# Reading a nanobody's interface with ribosome-associated protein Y

The starting design is a 121-residue nanobody, modelled with its CDR1 and CDR3 loops against ribosome-associated protein Y from Gallaecimonas.

Target sequence: MRIDITSRTQPVTAALEAQIHKQLGKLERFDVPFINPKLIIDRDGMAVVMEATIGLPNGDLVAKARDMDGYAALGALTQKLQRQLKTYLHKPNAHRSARTTRAQALIPASDAA

Starting nanobody: QVQLQESGGGLEQPGGSLRLSCATSGVYGFIDGRGWYRQAPGKQRELVATFSGDGDTNYADFVEGRFTISRDNAKNTVYLQMNGLRPEDTAVYYCHAEILLFDEIEPQDYWGQGTQVTVSS

The predicted pose of the binder on its target:
Amino acid sequence: MRIDITSRTQPVTAALEAQIHKQLGKLERFDVPFINPKLIIDRDGMAVVMEATIGLPNGDLVAKARDMDGYAALGALTQKLQRQLKTYLHKPNAHRSARTTRAQALIPASDAA
Amino acid sequence: QVQLQESGGGLEQPGGSLRLSCATSGVYGFIDGRGWYRQAPGKQRELVATFSGDGDTNYADFVEGRFTISRDNAKNTVYLQMNGLRPEDTAVYYCHAEILLFDEIEPQDYWGQGTQVTVSS
């Protein structure tokens, strides 16, 4: 996954970039086309702040995480993105979900008749 | 500037307990590992307990289940709970961290100044 990494406080080193690619690369196992993945790294005092925006076909992933340790911030960010990605992939079609819910409601009503 | 500050050392009786703390400050980066080492007079520094970046722990054999390493990530602090203390545990205990600062090209090792633990014989 090609990621556009920007730091607000310093240039992005090869070592920093490698760690980010290693952790965010875990999202590639879902086999989804990622569109213009972007990561912004900032600091709040000594805390590491990370924000990611990843485009999807008909959607996007947006997450932010903060921790005193960069690994913890990046891990939390990755888990938030993964949760959103799982929801995107397994979310019932809105029109299909509405039909399924109504069908289930009608089944109990037929028993009442 | 990275600083590791140990506290919690002191004098204890055999069978007693101490809790060591190591606060880390000045880190804007990745902490790849943390741990405790000790050095008794006339001996080489030896590993006591470590955390990996993944959270896996490792203990030296002489610990024999008596010591527990733990952490509070919000405070960037690592602890060593020492139970069942023996006179042979007498040493200076050093906090260690392996840290990749975001402005560095490779991880570096950082050490605290040490805290004395003395267990009376």
């Amino acid at each position: 996954m090609r990621i556009d990494i920007t730091s607000r406080t310093q240039p992005v080193t090869a070592a920093l970039e490698a760690q980010i690619h290693k952790q965010l690369g875990k999202l590639e196992r879902f086999d989804v086309p990622f569109i213009n993945p972007k990561l912004i790294i900032d600091r709040d005092g000594m805390a590491v702040v990370m924000e990611a925006t990843i485009g999807l076909p008909n959607g996007d992933l947006v997450a932010k995480a903060r921790d005193m340790d960069g690994y913890a911030a990046l891990g939390a960010l990755t888990q938030k993105l993964q949760r959103q990605l799982k929801t995107y992939l397994h979310k019932p079609n809105a029109h299909r979900s509405a039909r399924t819910t109504r069908a289930q409601a009608l089944i109990p009503a037929s028993d009442a008749a | 500037q990275v600083q590791l500050q140990e506290s919690g050392g002191g004098l204890e009786q055999p069978g007693g307990s101490l809790r060591l703390s190591c606060a880390t400050s000045g880190v804007y980066g990745f902490i790849d590992g943390r741990g405790w080492y000790r050095q008794a007079p006339g001996k080489q520094r030896e590993l006591v307990a470590t955390f990996s970046g993944d959270g896996d722990t490792n203990y030296a054999d002489f610990v024999e289940g008596r010591f527990t390493i733990s952490r509070d990530n919000a405070k960037n602090t690592v602890y060593l709970q020492m139970n069942g203390l023996r006179p042979e545990d007498t040493a200076v205990y050093y906090c260690h961290a392996e840290i990749l600062l975001f402005d560095e090209i490779e991880p570096q090792d950082y050490w605290g100044q040490g805290t004395q633990v003395t267990v009376s014989s």

Numbering runs sequentially along each chain, without an antibody scheme. In the nanobody's CDR1, Tyr28 lies against the target's strands and loops, Phe30 reaches two helices and a strand, and Gly29 and Ile31 form backbone hydrogen bonds. From CDR3, Leu100 and Phe102 meet the helix carrying the target's Ala15 and Leu16.

Every structure and every change in binding here is computed, not measured. Each mutant carries one replacement and is compared with the incumbent, the best design so far. Replacements always belong to the nanobody.

## Where CDR1 and CDR3 meet the target

What impact does Y28S have on predicted binding strength?

Result: It falls sharply. Tyr28 packs against the target's Gln10, Arg43, Met46, Ala47 and Val48 and hydrogen-bonds to the backbone of Asp42. The serine mutant cannot be placed reliably, probably because so short a side chain neither covers that surface nor reaches that backbone.

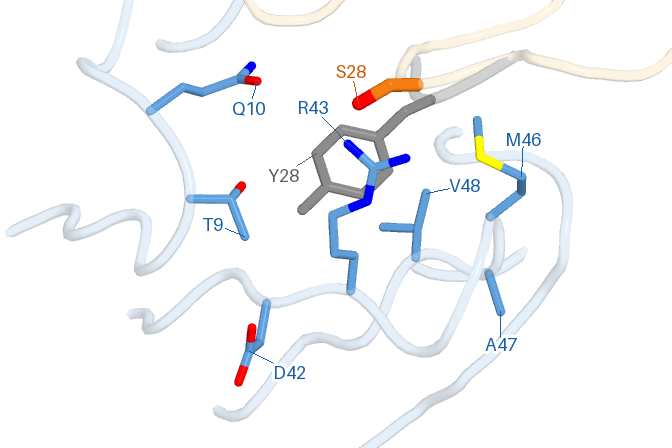
Y28S laid onto the incumbent's pose near target Gln10, Asp42, Arg43 and Val48, with the old side chain gray, the new one orange and target residues blue. Throughout, dashed lines are the polar contacts of just the one model drawn; the text counts only contacts that most of the models share.

Would you call I105E, in CDR3, a gain or a loss for binding?

Result: A predicted gain, and this mutant becomes the incumbent. Ile105 only grazes the target's Ala15, while Glu105 brushes Thr13, Ala14 and Ala15. Such light contacts explain little, though a negative charge may suit this exposed spot at the start of a helix.

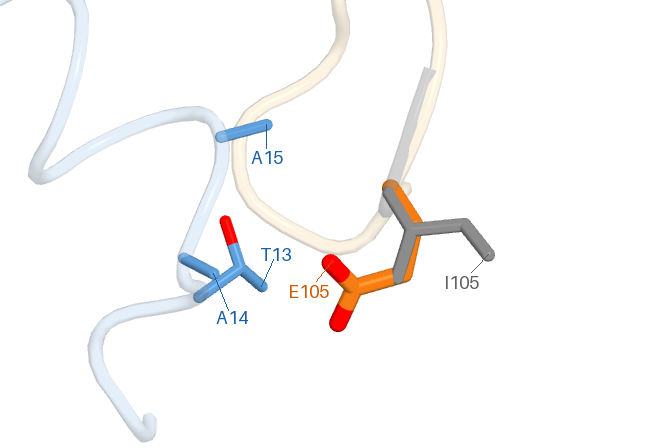
I105E beside target Thr13, Ala14 and Ala15.

Should F30I count as a gain-of-binding mutant?

Result: No, it is predicted to lose heavily. Phe30 nestles among the target's Leu16, Gln19, Met50, Gly70, Tyr71 and Leu74. With isoleucine, the complex has no dependable model. The side chain is still hydrophobic, but its smaller, branched shape probably fills this pocket poorly.

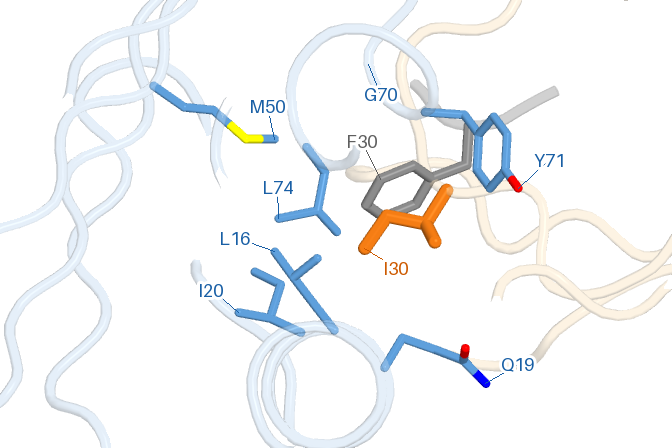
F30I among target Leu16, Gln19, Met50, Tyr71 and Leu74.

Relative to the incumbent, is F102I a tighter or a looser binder?

Result: Much looser, by prediction. Phe102 rests on the target's Leu16 and Val48, and its backbone hydrogen-bonds to Gln10. The mutant's position is uncertain. Isoleucine could in principle keep the backbone bond, so the missing ring is the likelier cause.

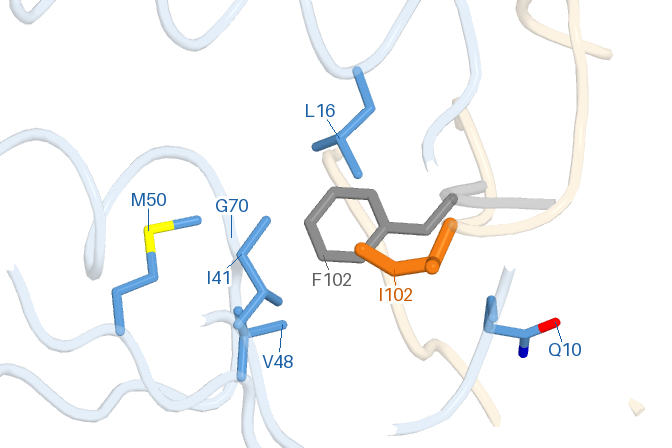
F102I near target Gln10, Leu16 and Val48.

## Along the CDR1 loop

How does V27P affect binding strength?

Result: Predicted strength drops steeply. Val27 makes only glancing contact with the target's Met46 and Met68, yet the proline mutant finds no convincing fit. Proline restricts the backbone and removes its amide hydrogen, which may displace the neighbouring Tyr28.

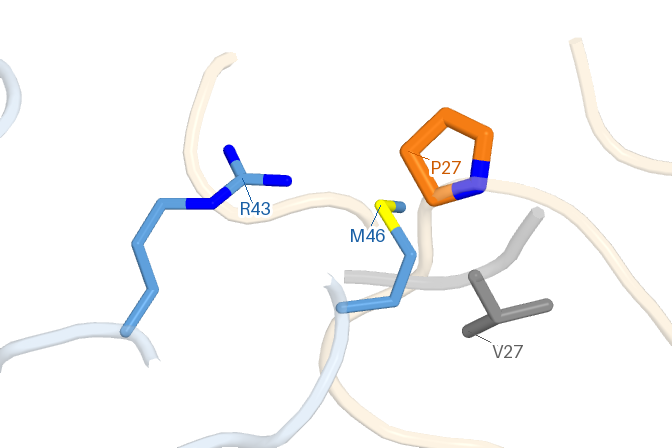
V27P laid onto the incumbent's pose near target Arg43 and Met46.

In your view, is G26R a gain or a loss?

Result: Seemingly a large loss, as computed. Gly26 just skims the target's Met46, and arginine leaves the binding arrangement unresolved. That faint contact does not account for the result; the loop may need glycine's flexibility or lack room for a long, charged side chain.

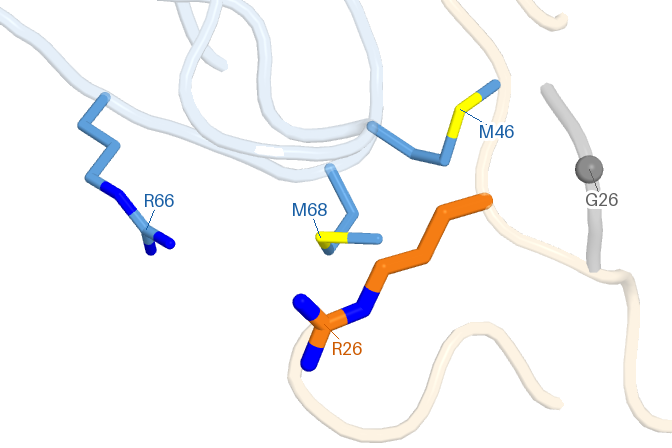
G26R laid onto the incumbent's pose near target Met46, Arg66 and Met68.

Does G29D gain binding?

Result: No, the prediction is far worse. Gly29 forms a backbone-to-backbone hydrogen bond with the target's Gly70, which brings the two chains very close. Aspartate yields no trustworthy complex, plausibly because a side chain obstructs that approach.

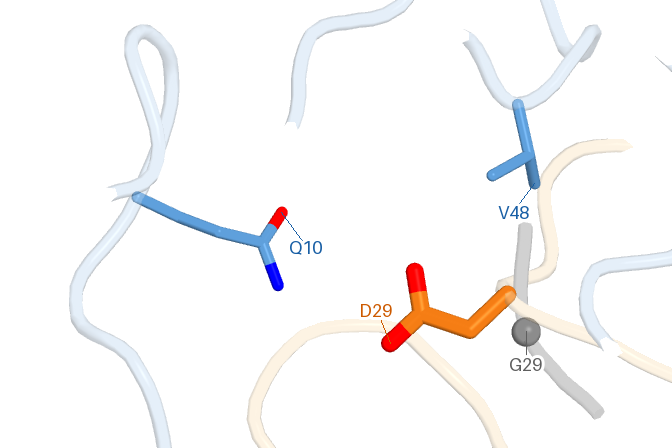
G29D laid onto the incumbent's pose near target Gln10 and Val48.

Is Y28Q tighter or looser than the incumbent?

Result: It is expected to be far looser. Glutamine is longer than serine and might replace tyrosine's hydrogen bond to the target's Asp42, but no firm placement emerges. It presumably cannot match the flat ring's packing against Gln10, Arg43 and Val48.

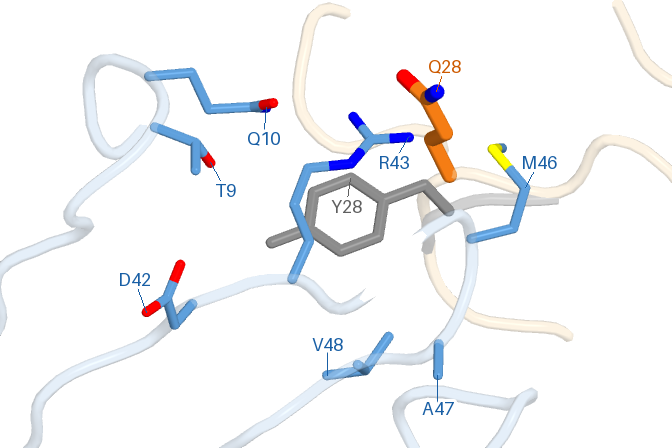
Y28Q laid onto the incumbent's pose near target Gln10, Asp42, Arg43 and Val48.

What does D32E do to binding strength?

Result: Computed strength decreases greatly. Asp32 packs against the target's Tyr71 and hydrogen-bonds to it, whereas the glutamate mutant has no well-defined pose. The charge is unchanged, which suggests that one extra methylene group is hard to accommodate.

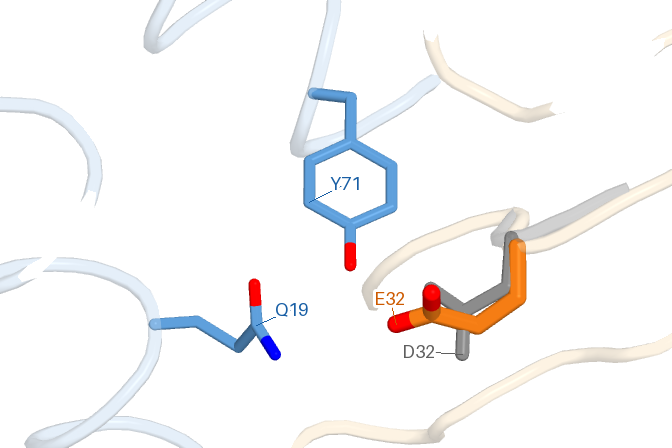
D32E laid onto the incumbent's pose near target Gln19 and Tyr71.

## The Ala15 helix and the CDR1 contacts

Would you judge L100S, in CDR3, a gain or a loss?

Result: A large predicted loss. Leu100 covers the target's Ala15, and the serine mutant does not settle reliably on the target. A small polar group probably leaves this nonpolar patch of helix uncovered.

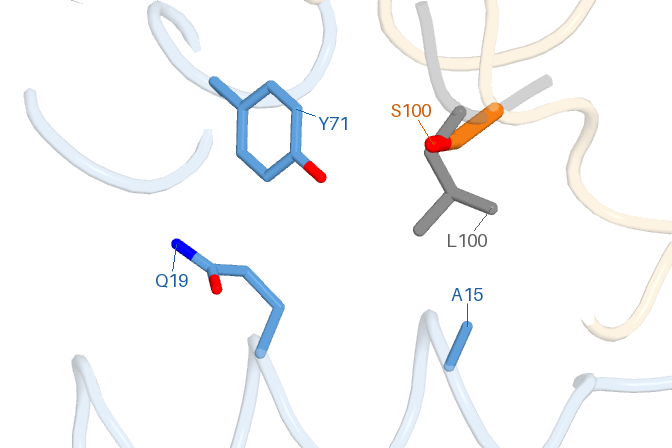
L100S near target Ala15, Gln19 and Tyr71.

Should G29A be considered a gain for binding?

Result: No, it loses a great deal in the prediction. Alanine adds only a methyl group where Gly29 bonds to the target's Gly70, yet the pose becomes doubtful, as with aspartate. Charge alone therefore seems an inadequate explanation: this position probably needs glycine's small size or its backbone freedom.

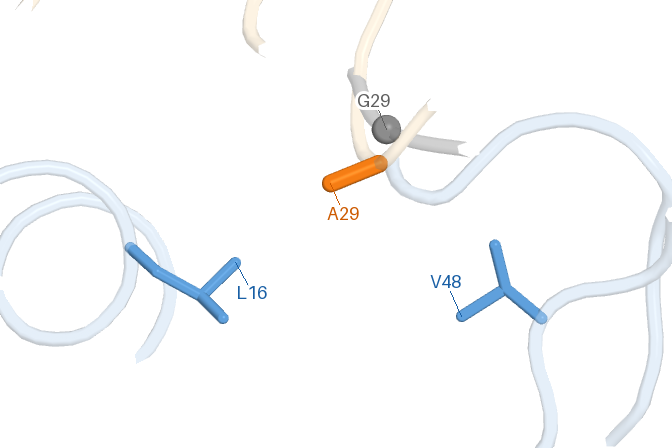
G29A near target Leu16 and Val48.

Does Y28N bind more tightly or more loosely than the incumbent?

Result: Far more loosely, as modelled. Asparagine gives no credible arrangement to replace Tyr28's packing and its bond to the target's Asp42. Three polar replacements now agree, suggesting that hydrogen-bonding ability is insufficient without the ring's reach and breadth.

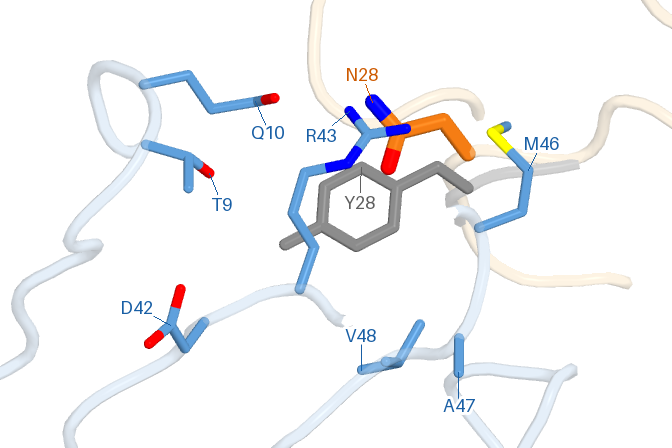
Y28N laid onto the incumbent's pose near target Gln10, Asp42, Arg43 and Val48.

What impact does F30L have on binding strength?

Result: A severe predicted decrease. Leucine is a common stand-in for phenylalanine, but this mutant cannot be positioned with confidence either. The pocket formed by the target's Leu16, Met50, Tyr71 and Leu74 appears to favor a flat ring over either branched shape.

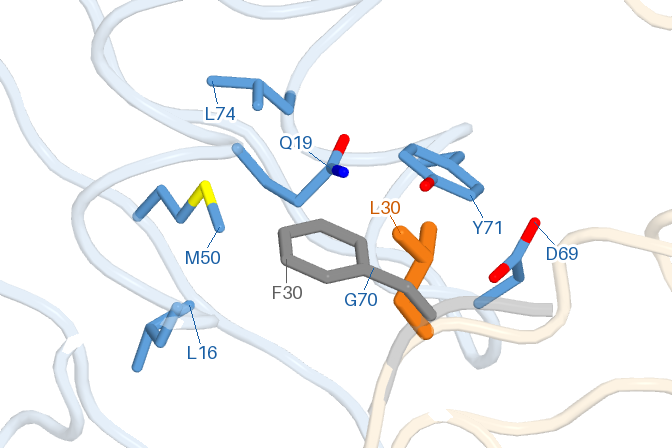
F30L laid onto the incumbent's pose among target Leu16, Met50, Tyr71 and Leu74.

Is D32N a gain or a loss, would you say?

Result: A predicted gain; it joins I105E in the new incumbent. Asp32 bonds to the target's Tyr71, while Asn32 bonds to Gln19 instead. The nanobody's Asp54, in CDR2, now hydrogen-bonds to Tyr71. Tyr28 gains a hydrogen bond to the target's Thr9 and stops packing on Met46, and Phe30 adds contact with Ile20.

Unlike glutamate, asparagine keeps aspartate's length, sheds its charge and can donate hydrogen bonds. That may allow the interface to settle better, though no single new contact can be credited.

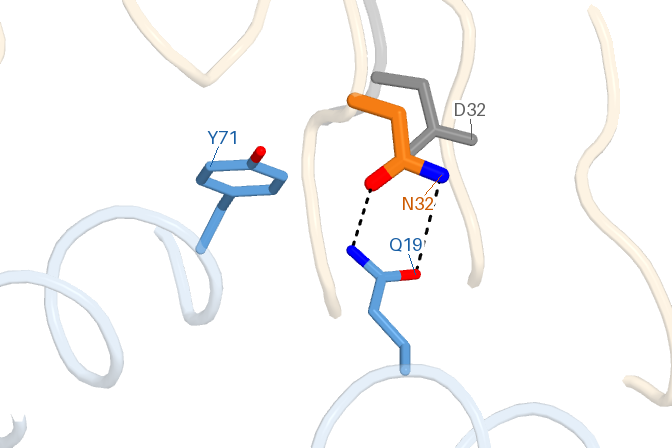
D32N beside target Gln19 and Tyr71.

Is L100D a gain-of-binding mutant?

Result: No, its expected binding is much weaker. Leucine's packing on the target's Ala15 gives way to a complex too uncertain to interpret. Aspartate branches as leucine does but is charged; together with serine, it suggests that this contact needs a nonpolar side chain.

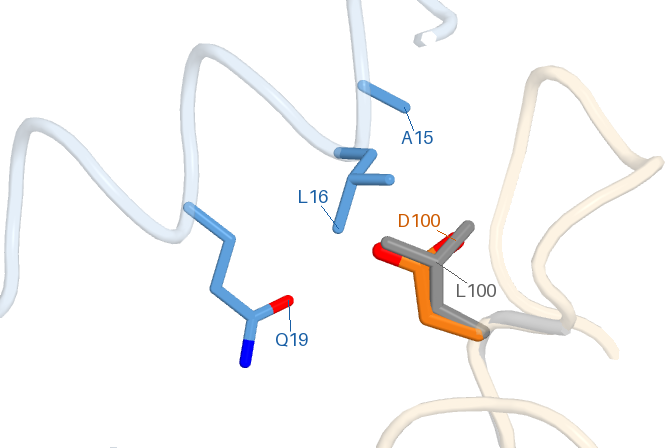
L100D laid onto the incumbent's pose near target Ala15, Leu16 and Gln19.

## Around the target's Tyr71, Leu16 and Asp69

Against the incumbent, is D54I tighter or looser?

Result: Looser, in the prediction. Asp54 both packs on the target's Tyr71 and hydrogen-bonds to it. Ile54 keeps the packing but has no polar side-chain atom to make the bond, which probably explains the decline.

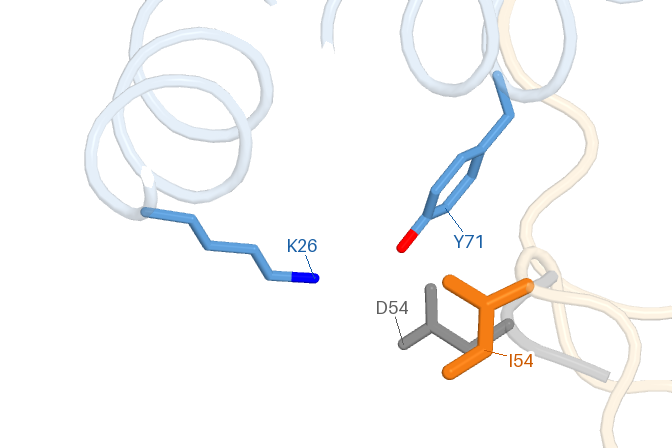
D54I near target Lys26 and Tyr71.

How does binding strength respond to F30P?

Result: It is predicted to fall a long way. Phe30's pocket now includes the target's Ile20 alongside Leu16, Met50 and Leu74, and proline produces no persuasive fit. Its small ring is unlikely to reach those residues and may also distort the backbone beside Gly29.

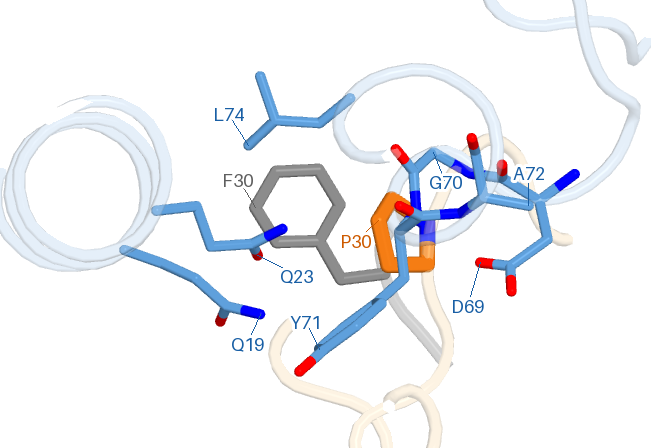
F30P laid onto the incumbent's pose near target Gln19, Gly70, Tyr71 and Leu74.

Would you expect a gain or a loss from F102Y?

Result: A heavy computed loss. Tyrosine retains the ring that Phe102 lays on the target's Leu16 and Val48, yet the mutant lacks a secure pose. The added hydroxyl may be crowded or buried without a partner. With isoleucine also faring badly, the site seems selective for phenylalanine's shape and nonpolar character.

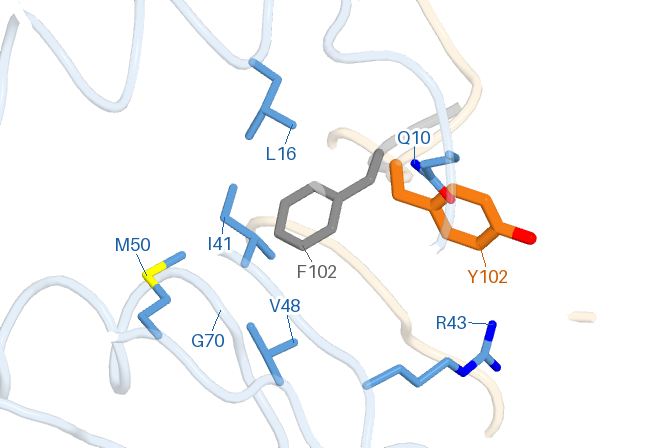
F102Y laid onto the incumbent's pose near target Gln10, Leu16, Val48 and Met50.

Does I31L, in CDR1, count as a gain for binding?

Result: No, predicted binding is about the same, and the incumbent keeps Ile31. Both side chains pack on the target's Asp69, and both residues hydrogen-bond to it through their backbone, which may explain the tolerance. Elsewhere, Tyr28 loses its bond to the target's Asp42 and Phe30 its contact with Leu74, with no clear net cost.

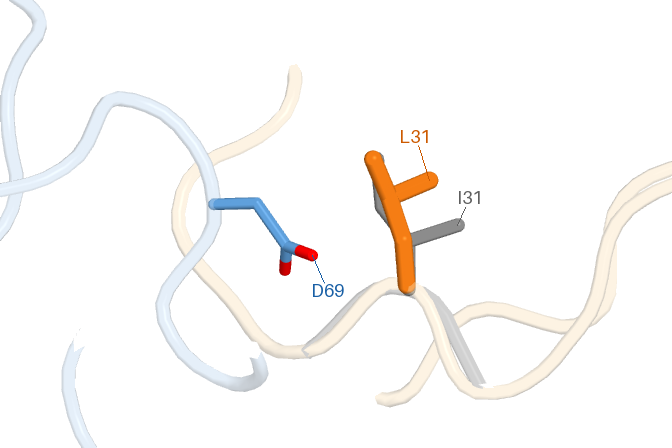
I31L beside target Asp69.

## The whole interface

The best design carries I105E and D32N. Its predicted binding is far better than the starting design's, and its interface is modelled with confidence, with Glu105 now packing on the target's Thr13.

Final nanobody: QVQLQESGGGLEQPGGSLRLSCATSGVYGFINGRGWYRQAPGKQRELVATFSGDGDTNYADFVEGRFTISRDNAKNTVYLQMNGLRPEDTAVYYCHAEILLFDEEEPQDYWGQGTQVTVSS

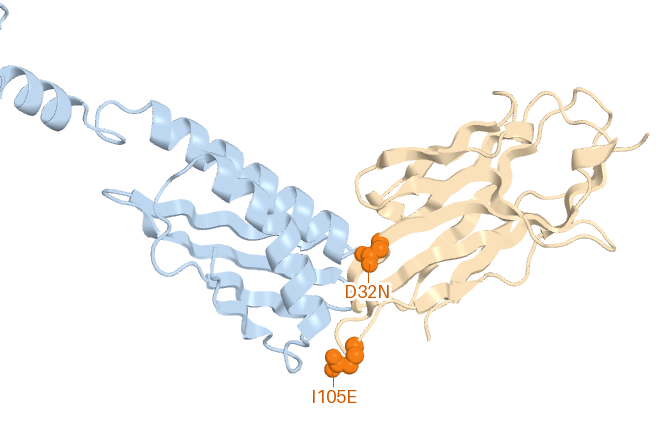
The whole final complex, with the target pale blue, the nanobody pale orange and the side chains that differ from the start shown as orange spheres.

## What this target wants from a binder

The predictions favor three aromatic anchors on the nanobody. Tyr28 spans the target's Gln10, Arg43 and Val48 and bonds to Thr9 and Asp42. Phe30 fills the pocket between the helices, and Phe102 covers Leu16 and Val48. Smaller polar residues at 28, aliphatic residues at 30, and isoleucine or tyrosine at 102 all fare much worse.

Around these anchors, the models favor glycine at 26 and 29, no proline at 27, and nonpolar leucine at 100 over the target's Ala15, where serine and aspartate are best avoided. Position 31 accepts isoleucine or leucine.

The preferred polar contacts are a short, neutral asparagine at 32 facing the target's Gln19, and an aspartate at 54 that can bond to Tyr71. Lengthening position 32 to glutamate or putting isoleucine at 54 weakens predicted binding. At the rim near the target's Thr13, the predictions favor glutamate over isoleucine at 105.